Substitutions in an antibody Fv against a DUF971 domain-containing protein from Alphaproteobacteria

Target sequence: MSSTYQSFRIEWQGIRIEIRWAPNWTNSSKYPVAHLELISDGRVKLPVTETGYRSHFTSREAVEEHGGPVAFAIAWLDHEAQSETWQCHVDQGKQLSLF

Starting Fv sequence: VH: EVQLLESGGGLVQPGGSLRLSCAASGFIFDLYDMNWVRQAPGKGLEWVSSIKRMGGDTYYADSLKGRFTISRDNSKNTLYLQMNSLRAEDTAVYYCARQSLLRLSIWGQGTLVTVSS VL: QSVLTQPPSASGTPGQRVTISCTGTSSNVARLASVSWYQQLPGTAPKLLIYGNSKRASGVPNRFSGSKSGTSASLAISGLRSEDFADYYCGTKIAGSGIFVFGGGTRLEIK

Predicted starting complex, target first:
Amino acid sequence: MSSTYQSFRIEWQGIRIEIRWAPNWTNSSKYPVAHLELISDGRVKLPVTETGYRSHFTSREAVEEHGGPVAFAIAWLDHEAQSETWQCHVDQGKQLSLF
Amino acid sequence: EVQLLESGGGLVQPGGSLRLSCAASGFIFDLYDMNWVRQAPGKGLEWVSSIKRMGGDTYYADSLKGRFTISRDNSKNTLYLQMNSLRAEDTAVYYCARQSLLRLSIWGQGTLVTVSS
Amino acid sequence: QSVLTQPPSASGTPGQRVTISCTGTSSNVARLASVSWYQQLPGTAPKLLIYGNSKRASGVPNRFSGSKSGTSASLAISGLRSEDFADYYCGTKIAGSGIFVFGGGTRLEIK
């Protein structure tokens, strides 16, 4: 049976992101596996991916307890954006945009 | 019921080795990054090590200086900590913890490691 | 060393409200984007109490609440009861790594 994905589109720090969410990626009855995908517009870098695509298998409950796939993804991105690597990436982008 | 059960603790002399195990049940082990956290008697929590869900990436507290190795066997739902060159300051209760994204959601009851001459 | 600072102790009387702070002290955690709180009752393992700054773990009473403002997170416990005597730890994952850090812990005394 193929998985059914919901799609959400957000803007995060000026980057458009598609969030794809399959709460029943498997039909396992006891421990359902869920799947979350983050896909940046133009495949630009995100704090959680160098390639603009991030796949994350997880329990459905973990994402739903967080308030759903959008809230979960934003919390994840906001947290990982604190890294020095990401801050340096953002600063370099600002310098380039002066040209 | 989600459970984590640590074993393998005990009394060991300085310079000795121990291997801790953590048996997981009640959830799909392969979906979760796993962690070891220790607590010396009367002290606070100290994170020790983590391993990514597929066993590729591992992380260690700087204080360990390569003496400990975390590993997992997903076919046995088991997390391991190999501890070598043990020192008195390694005396602690060692907890196994399941990671849900940014938090340690489930904890075992711990196993005591005592390093003493 | 520690990147999260907590007061070593707090106290209150039954029925009162108490607040425990957790402040980031390094560049990697100064903004505290996602803080979790752990309760450790005497002689027991820690358990997750609060995550994502303000979300309660399953089974946690709503008299426990969390919040964040800037570089500081807070755990608030209202309607204090004698069973709230415990050590409370804040914790966070270091961004860009698999490393976790904990605060030093706060011992809550109920008078």

Binder residues carry H: for the heavy chain or L: for the light chain, and residues without a prefix belong to the target. Numbering runs sequentially along each chain and follows no antibody scheme. Every structure here is a computed model, and every binding outcome is a prediction drawn from those models rather than a measurement.

At the starting site, the light chain meets a helical stretch of the target around H79, E80 and Q82. CDR-H3 sets leucines against F72, W76 and H79, while H:R103 forms a salt bridge with E65. CDR-H1 and CDR-H2 cover strand residues F57 and T58 and loop residues Y31, V33 and S59. Each variant is built on, and compared with, the best design so far, called the reference.

1. L:S34W, in CDR-L1, comes out worse than the reference in the prediction. The serine rests against H79 and hydrogen bonds to it through its backbone. Tryptophan spreads across H66, A75 and H79, and L:K55 picks up contact with H66, but the hydrogen bond disappears. The bulky ring probably shifts the loop at a cost the added packing does not repay.

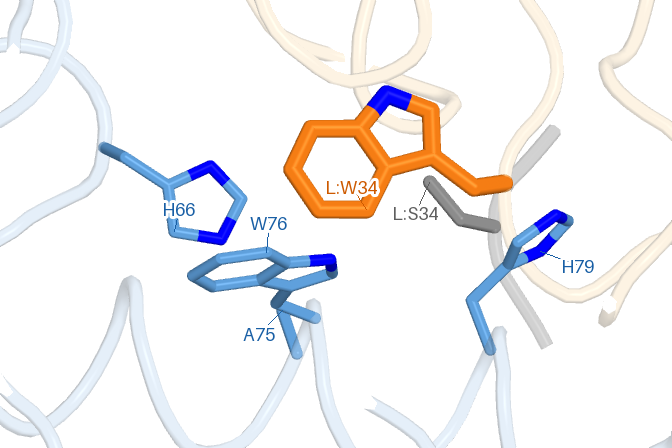
L:S34W beside H66, A75, W76 and H79, with the old side chain gray, the new one orange and target residues blue. Dashes in these pictures mark polar contacts in a single prediction; a bond that most other predictions lack is treated as absent in the text.

2. Once L:R31A/L:A95S is in the sequence, predicted affinity is lower. In CDR-L1, the arginine only grazes Q82 and Q87, and alanine keeps no lasting contact. In CDR-L3, the new serine lies against E80, Q82 and S83 as L:A95 does. The backbone bond from L:S34 to H79 is lost, which may explain the drop, though neither substitution can be singled out.

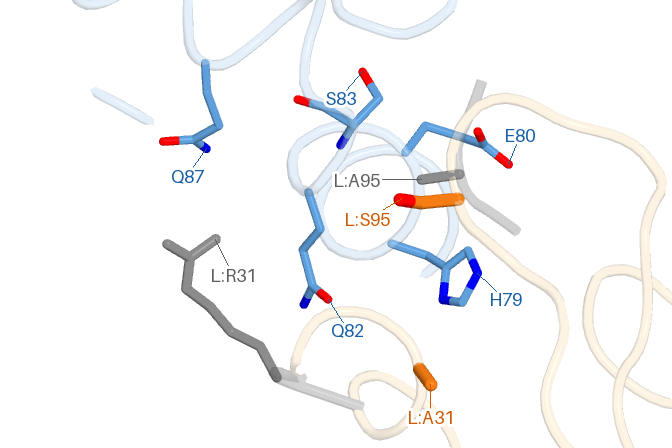
L:R31A/L:A95S with target residues H79, E80, Q82, S83 and Q87.

3. The modeled interface after L:A95R is far less stable. Arginine touches H79 and Q82 but gives up alanine's contacts with E80 and S83. Both L:S34 and L:K93 lose their backbone bonds to H79, and L:S34 loses its packing there too. New contacts of L:K93 with H79 and H:Y32 with S59 do not compensate. A positive charge near E80 looks attractive, but the side chain is probably too long for this spot.

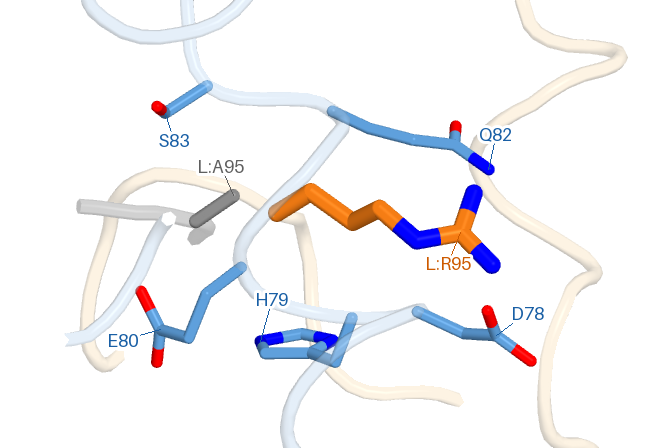
L:A95R near D78, H79, E80, Q82 and S83.

4. The binder with L:A95H is predicted to underperform the reference. Histidine keeps Q82 and S83 but trades E80 for H79, while L:S34 loses its bond and packing with H79. Taken with serine and arginine, this suggests that alanine's small, nonpolar methyl group lets the light-chain loops settle closely against the helix.

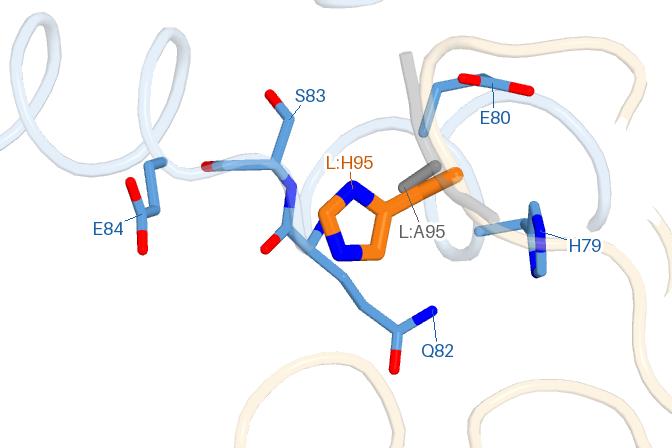
L:A95H alongside H79, E80, Q82, S83 and E84.

5. For L:G96I, the computed result is worse than the reference. This CDR-L3 glycine bonds to E80 through its backbone, whereas isoleucine merely brushes S83. L:S34 again lets go of H79 as L:K93 gains packing there, and H:L31 exchanges F57 for S59. Glycine can adopt backbone angles that a branched residue resists, so a change in loop shape is a likely cause.

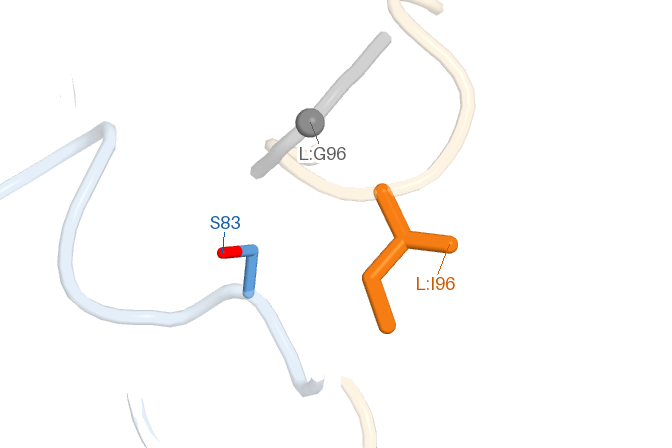
L:G96I near S83, with the old binder superimposed on the new pose.

6. With L:L32V in place, expected affinity is about unchanged. The leucine's backbone bond to Q82 gives way to valine packing against H79, while L:R31 gains contact with Q82 and L:K55 with H66. These changes seem to cancel, and the reference keeps its leucine.

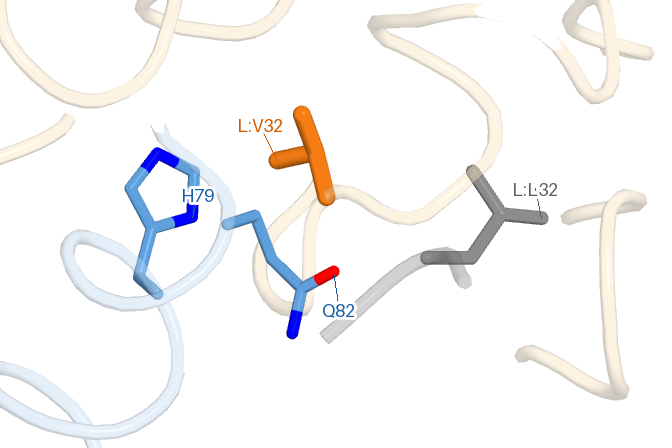
L:L32V with H79 and Q82.

7. After H:L102K, the interface is predicted to be far less stable. This CDR-H3 leucine lies against the H79 ring. The lysine variant cannot be placed reliably on the target, so its contacts are unknown. A reasonable inference is that the position needs a hydrophobic side chain, since burying a charge means stripping away its water.

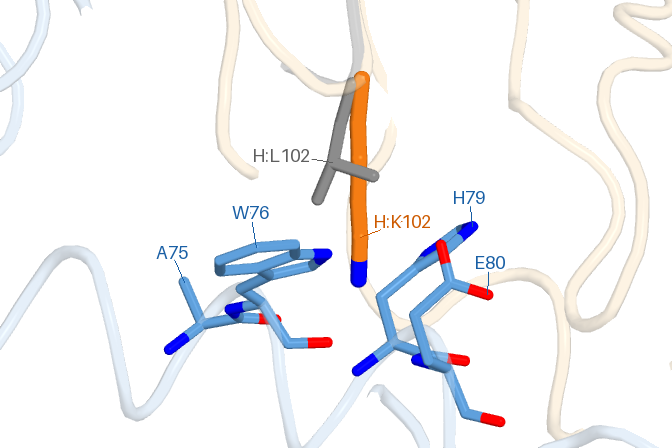
H:L102K overlaid on the earlier design's pose, with A75, W76, H79 and E80.

8. The binder with H:I28L roughly matches the reference in predicted binding. Either isomer rests against Y31, so this CDR-H1 position appears to need nonpolar surface without caring much where it branches. The starting design remains the reference.

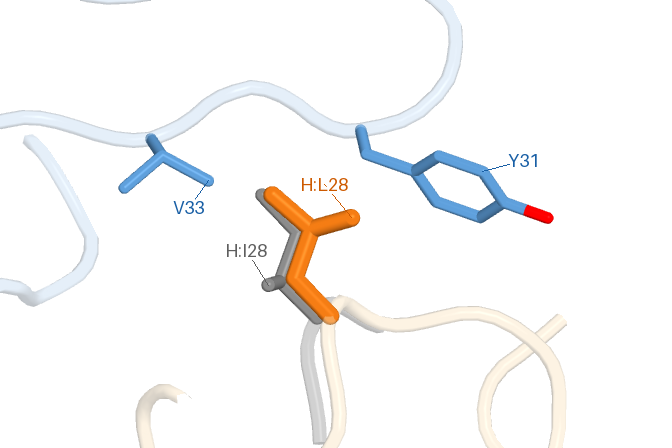
H:I28L near Y31 and V33, with the old binder superimposed on the new pose.

9. L:S27R is computed to be better than the reference and is carried forward. This CDR-L1 serine only skims E84, and arginine makes no persistent contact with the target, so the contacts do not explain the gain. Longer-range attraction to the acidic E80 and E84 is one possibility.

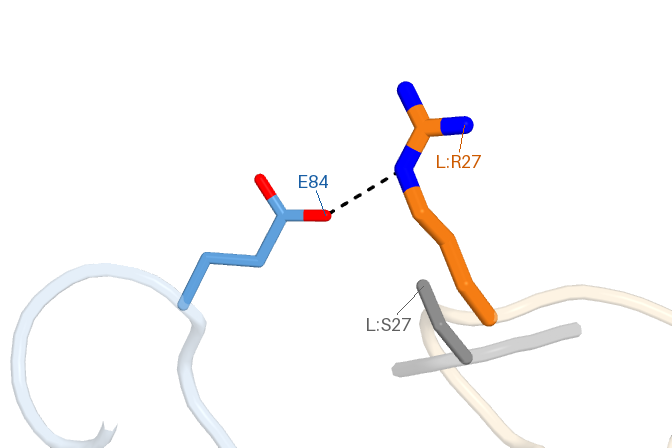
L:S27R and target residue E84.

10. Adding H:R53K/L:S34T lowers the predicted affinity. In CDR-H2, lysine retains arginine's hydrogen bond to the F57 backbone and adds one to H56. Threonine preserves the serine's interactions with H79 and adds a further bond to it. The contacts thus offer no reason for the loss, and the two effects cannot be separated. Extra hydrogen bonds need not help, because polar groups give up bonds to water to form them.

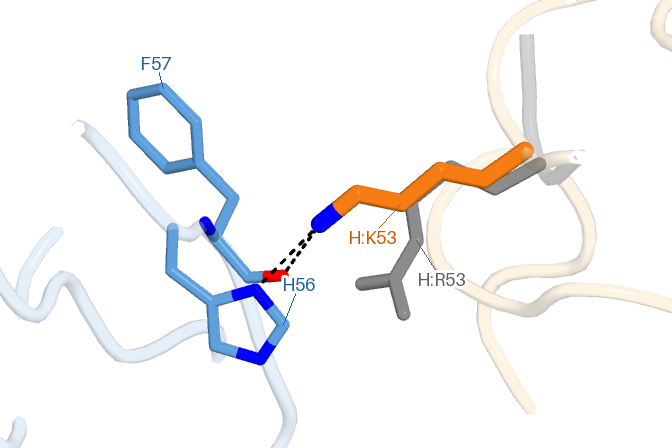
H:R53K beside H56 and F57.

11. The interface after L:S97G is less stable in the model. Serine and glycine alike have only marginal contact with E80, leaving the result unexplained by contacts. A second glycine next to L:G96 may make CDR-L3 floppier and more costly to order on binding.

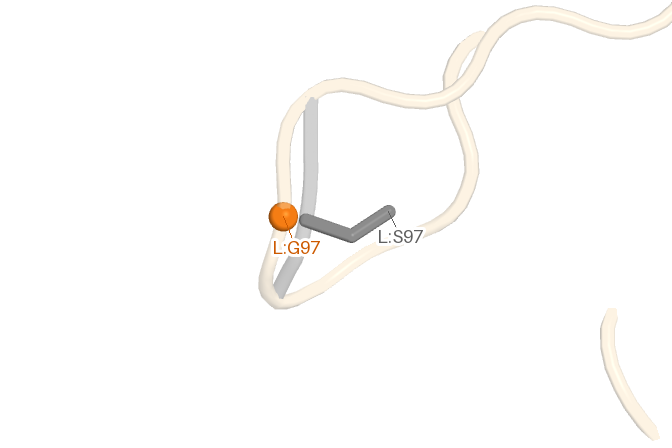
L:S97G, with no target residue close enough to be drawn.

12. The binder with H:R53Q is predicted to outbind the reference, and the substitution is kept alongside L:S27R. Glutamine hydrogen bonds to the F57 backbone as arginine does, and the only other change is that L:A33 stops packing against Q82. A backbone partner needs no countercharge, so a neutral amide may supply the bond at a lower desolvation cost. That reading is compatible with the lysine variant, though that one carries a second substitution.

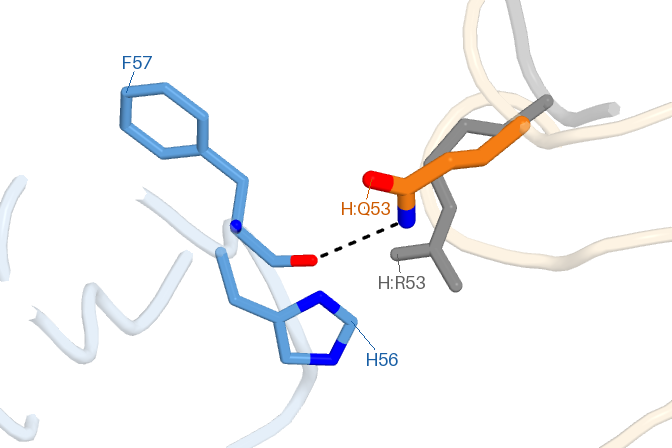
H:R53Q beside H56 and F57.

13. H:Q53P/H:L101G is far worse than the reference in the prediction. Proline has no side-chain donor, and the bond to F57 vanishes. Glycine removes the leucine that sits against F72 and W76, leaving only glancing contact with S59, E61, A62 and E65, and the Fv docks differently. Losing hydrophobic packing and a strand anchor together plausibly unseats it, but their shares are unknown.

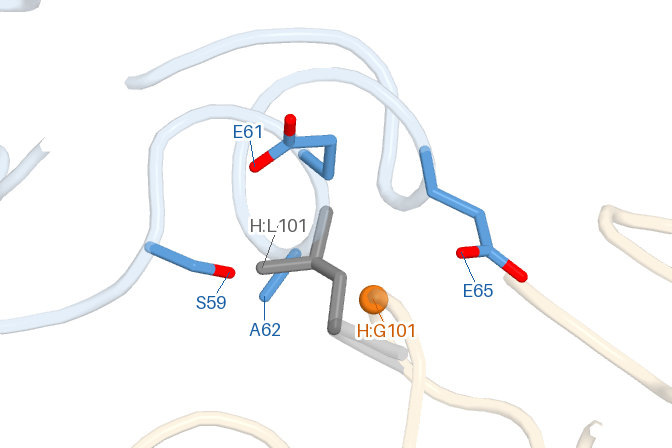
H:L101G with S59, E61, A62 and E65, the old binder overlaid on the new pose.

14. Once L:K55I is introduced, affinity is expected to fall. In the current reference, this CDR-L2 lysine hydrogen bonds to the backbone of H66. Isoleucine lies against H66 but its side chain cannot donate a bond, and nonpolar contact appears to be a poor replacement here.

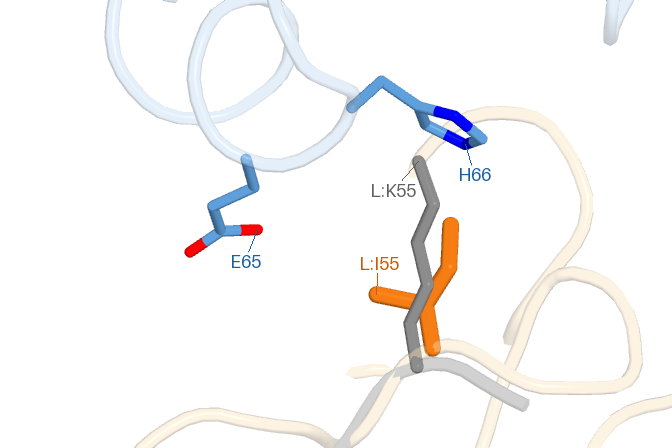
L:K55I near E65 and H66.

15. The interface after H:D30F/H:S105D is predicted to be more stable, and both substitutions are kept. Neither original residue contacts the target consistently. The CDR-H1 phenylalanine lightly touches V33, while the CDR-H3 aspartate sits near E65, where like charges should repel. Added nonpolar surface near V33 might outweigh that repulsion, but the contacts explain little and neither substitution is tested alone.

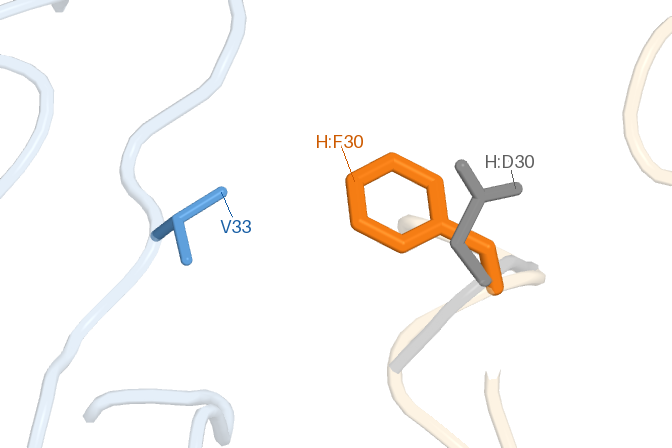
H:D30F and target residue V33.

The best design overall is H:D30F/H:R53Q/H:S105D/L:S27R. It is predicted to bind far better than the starting Fv, and its interface is modeled with confidence.

Final sequence: VH: EVQLLESGGGLVQPGGSLRLSCAASGFIFFLYDMNWVRQAPGKGLEWVSSIKQMGGDTYYADSLKGRFTISRDNSKNTLYLQMNSLRAEDTAVYYCARQSLLRLDIWGQGTLVTVSS VL: QSVLTQPPSASGTPGQRVTISCTGTSRNVARLASVSWYQQLPGTAPKLLIYGNSKRASGVPNRFSGSKSGTSASLAISGLRSEDFADYYCGTKIAGSGIFVFGGGTRLEIK

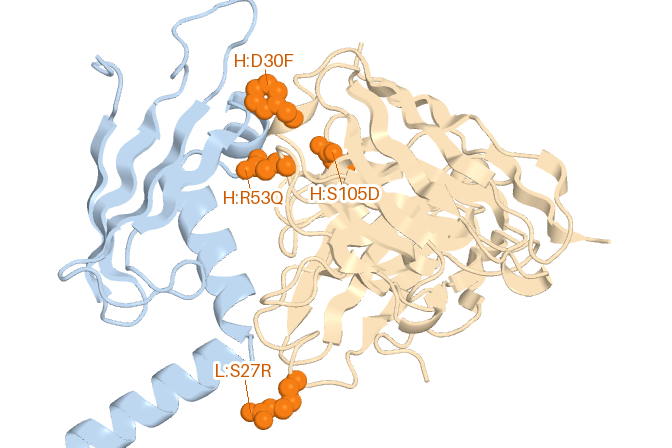
The whole final complex, with the target pale blue, the binder pale orange and side chains that differ from the start as orange spheres.

For this target, the predictions favor a hydrophobic CDR-H3 center, with H:L101 against H66, F72 and W76 and H:L102 against H79, flanked by H:R103 pairing with E65. Along H79, E80 and Q82, they favor close backbone hydrogen bonding from the light chain, with small residues at L:S34, L:A95 and L:G96 and a salt bridge from L:K93 to E80. They also prefer a neutral donor at H:Q53 for the F57 backbone, and lysine over isoleucine at L:K55. Nonpolar CDR-H1 residues cover the patch around Y31 and V33.

The modeled gains come from the F57 contact and from positions that start with little or no target contact, including arginine at L:27 and the H:F30/H:D105 pair taken together. The predictions argue against adding bulk beside the H79 helix, putting lysine at H:102, placing glycine at L:97, or removing the H:Q53 and H:L101 contacts together.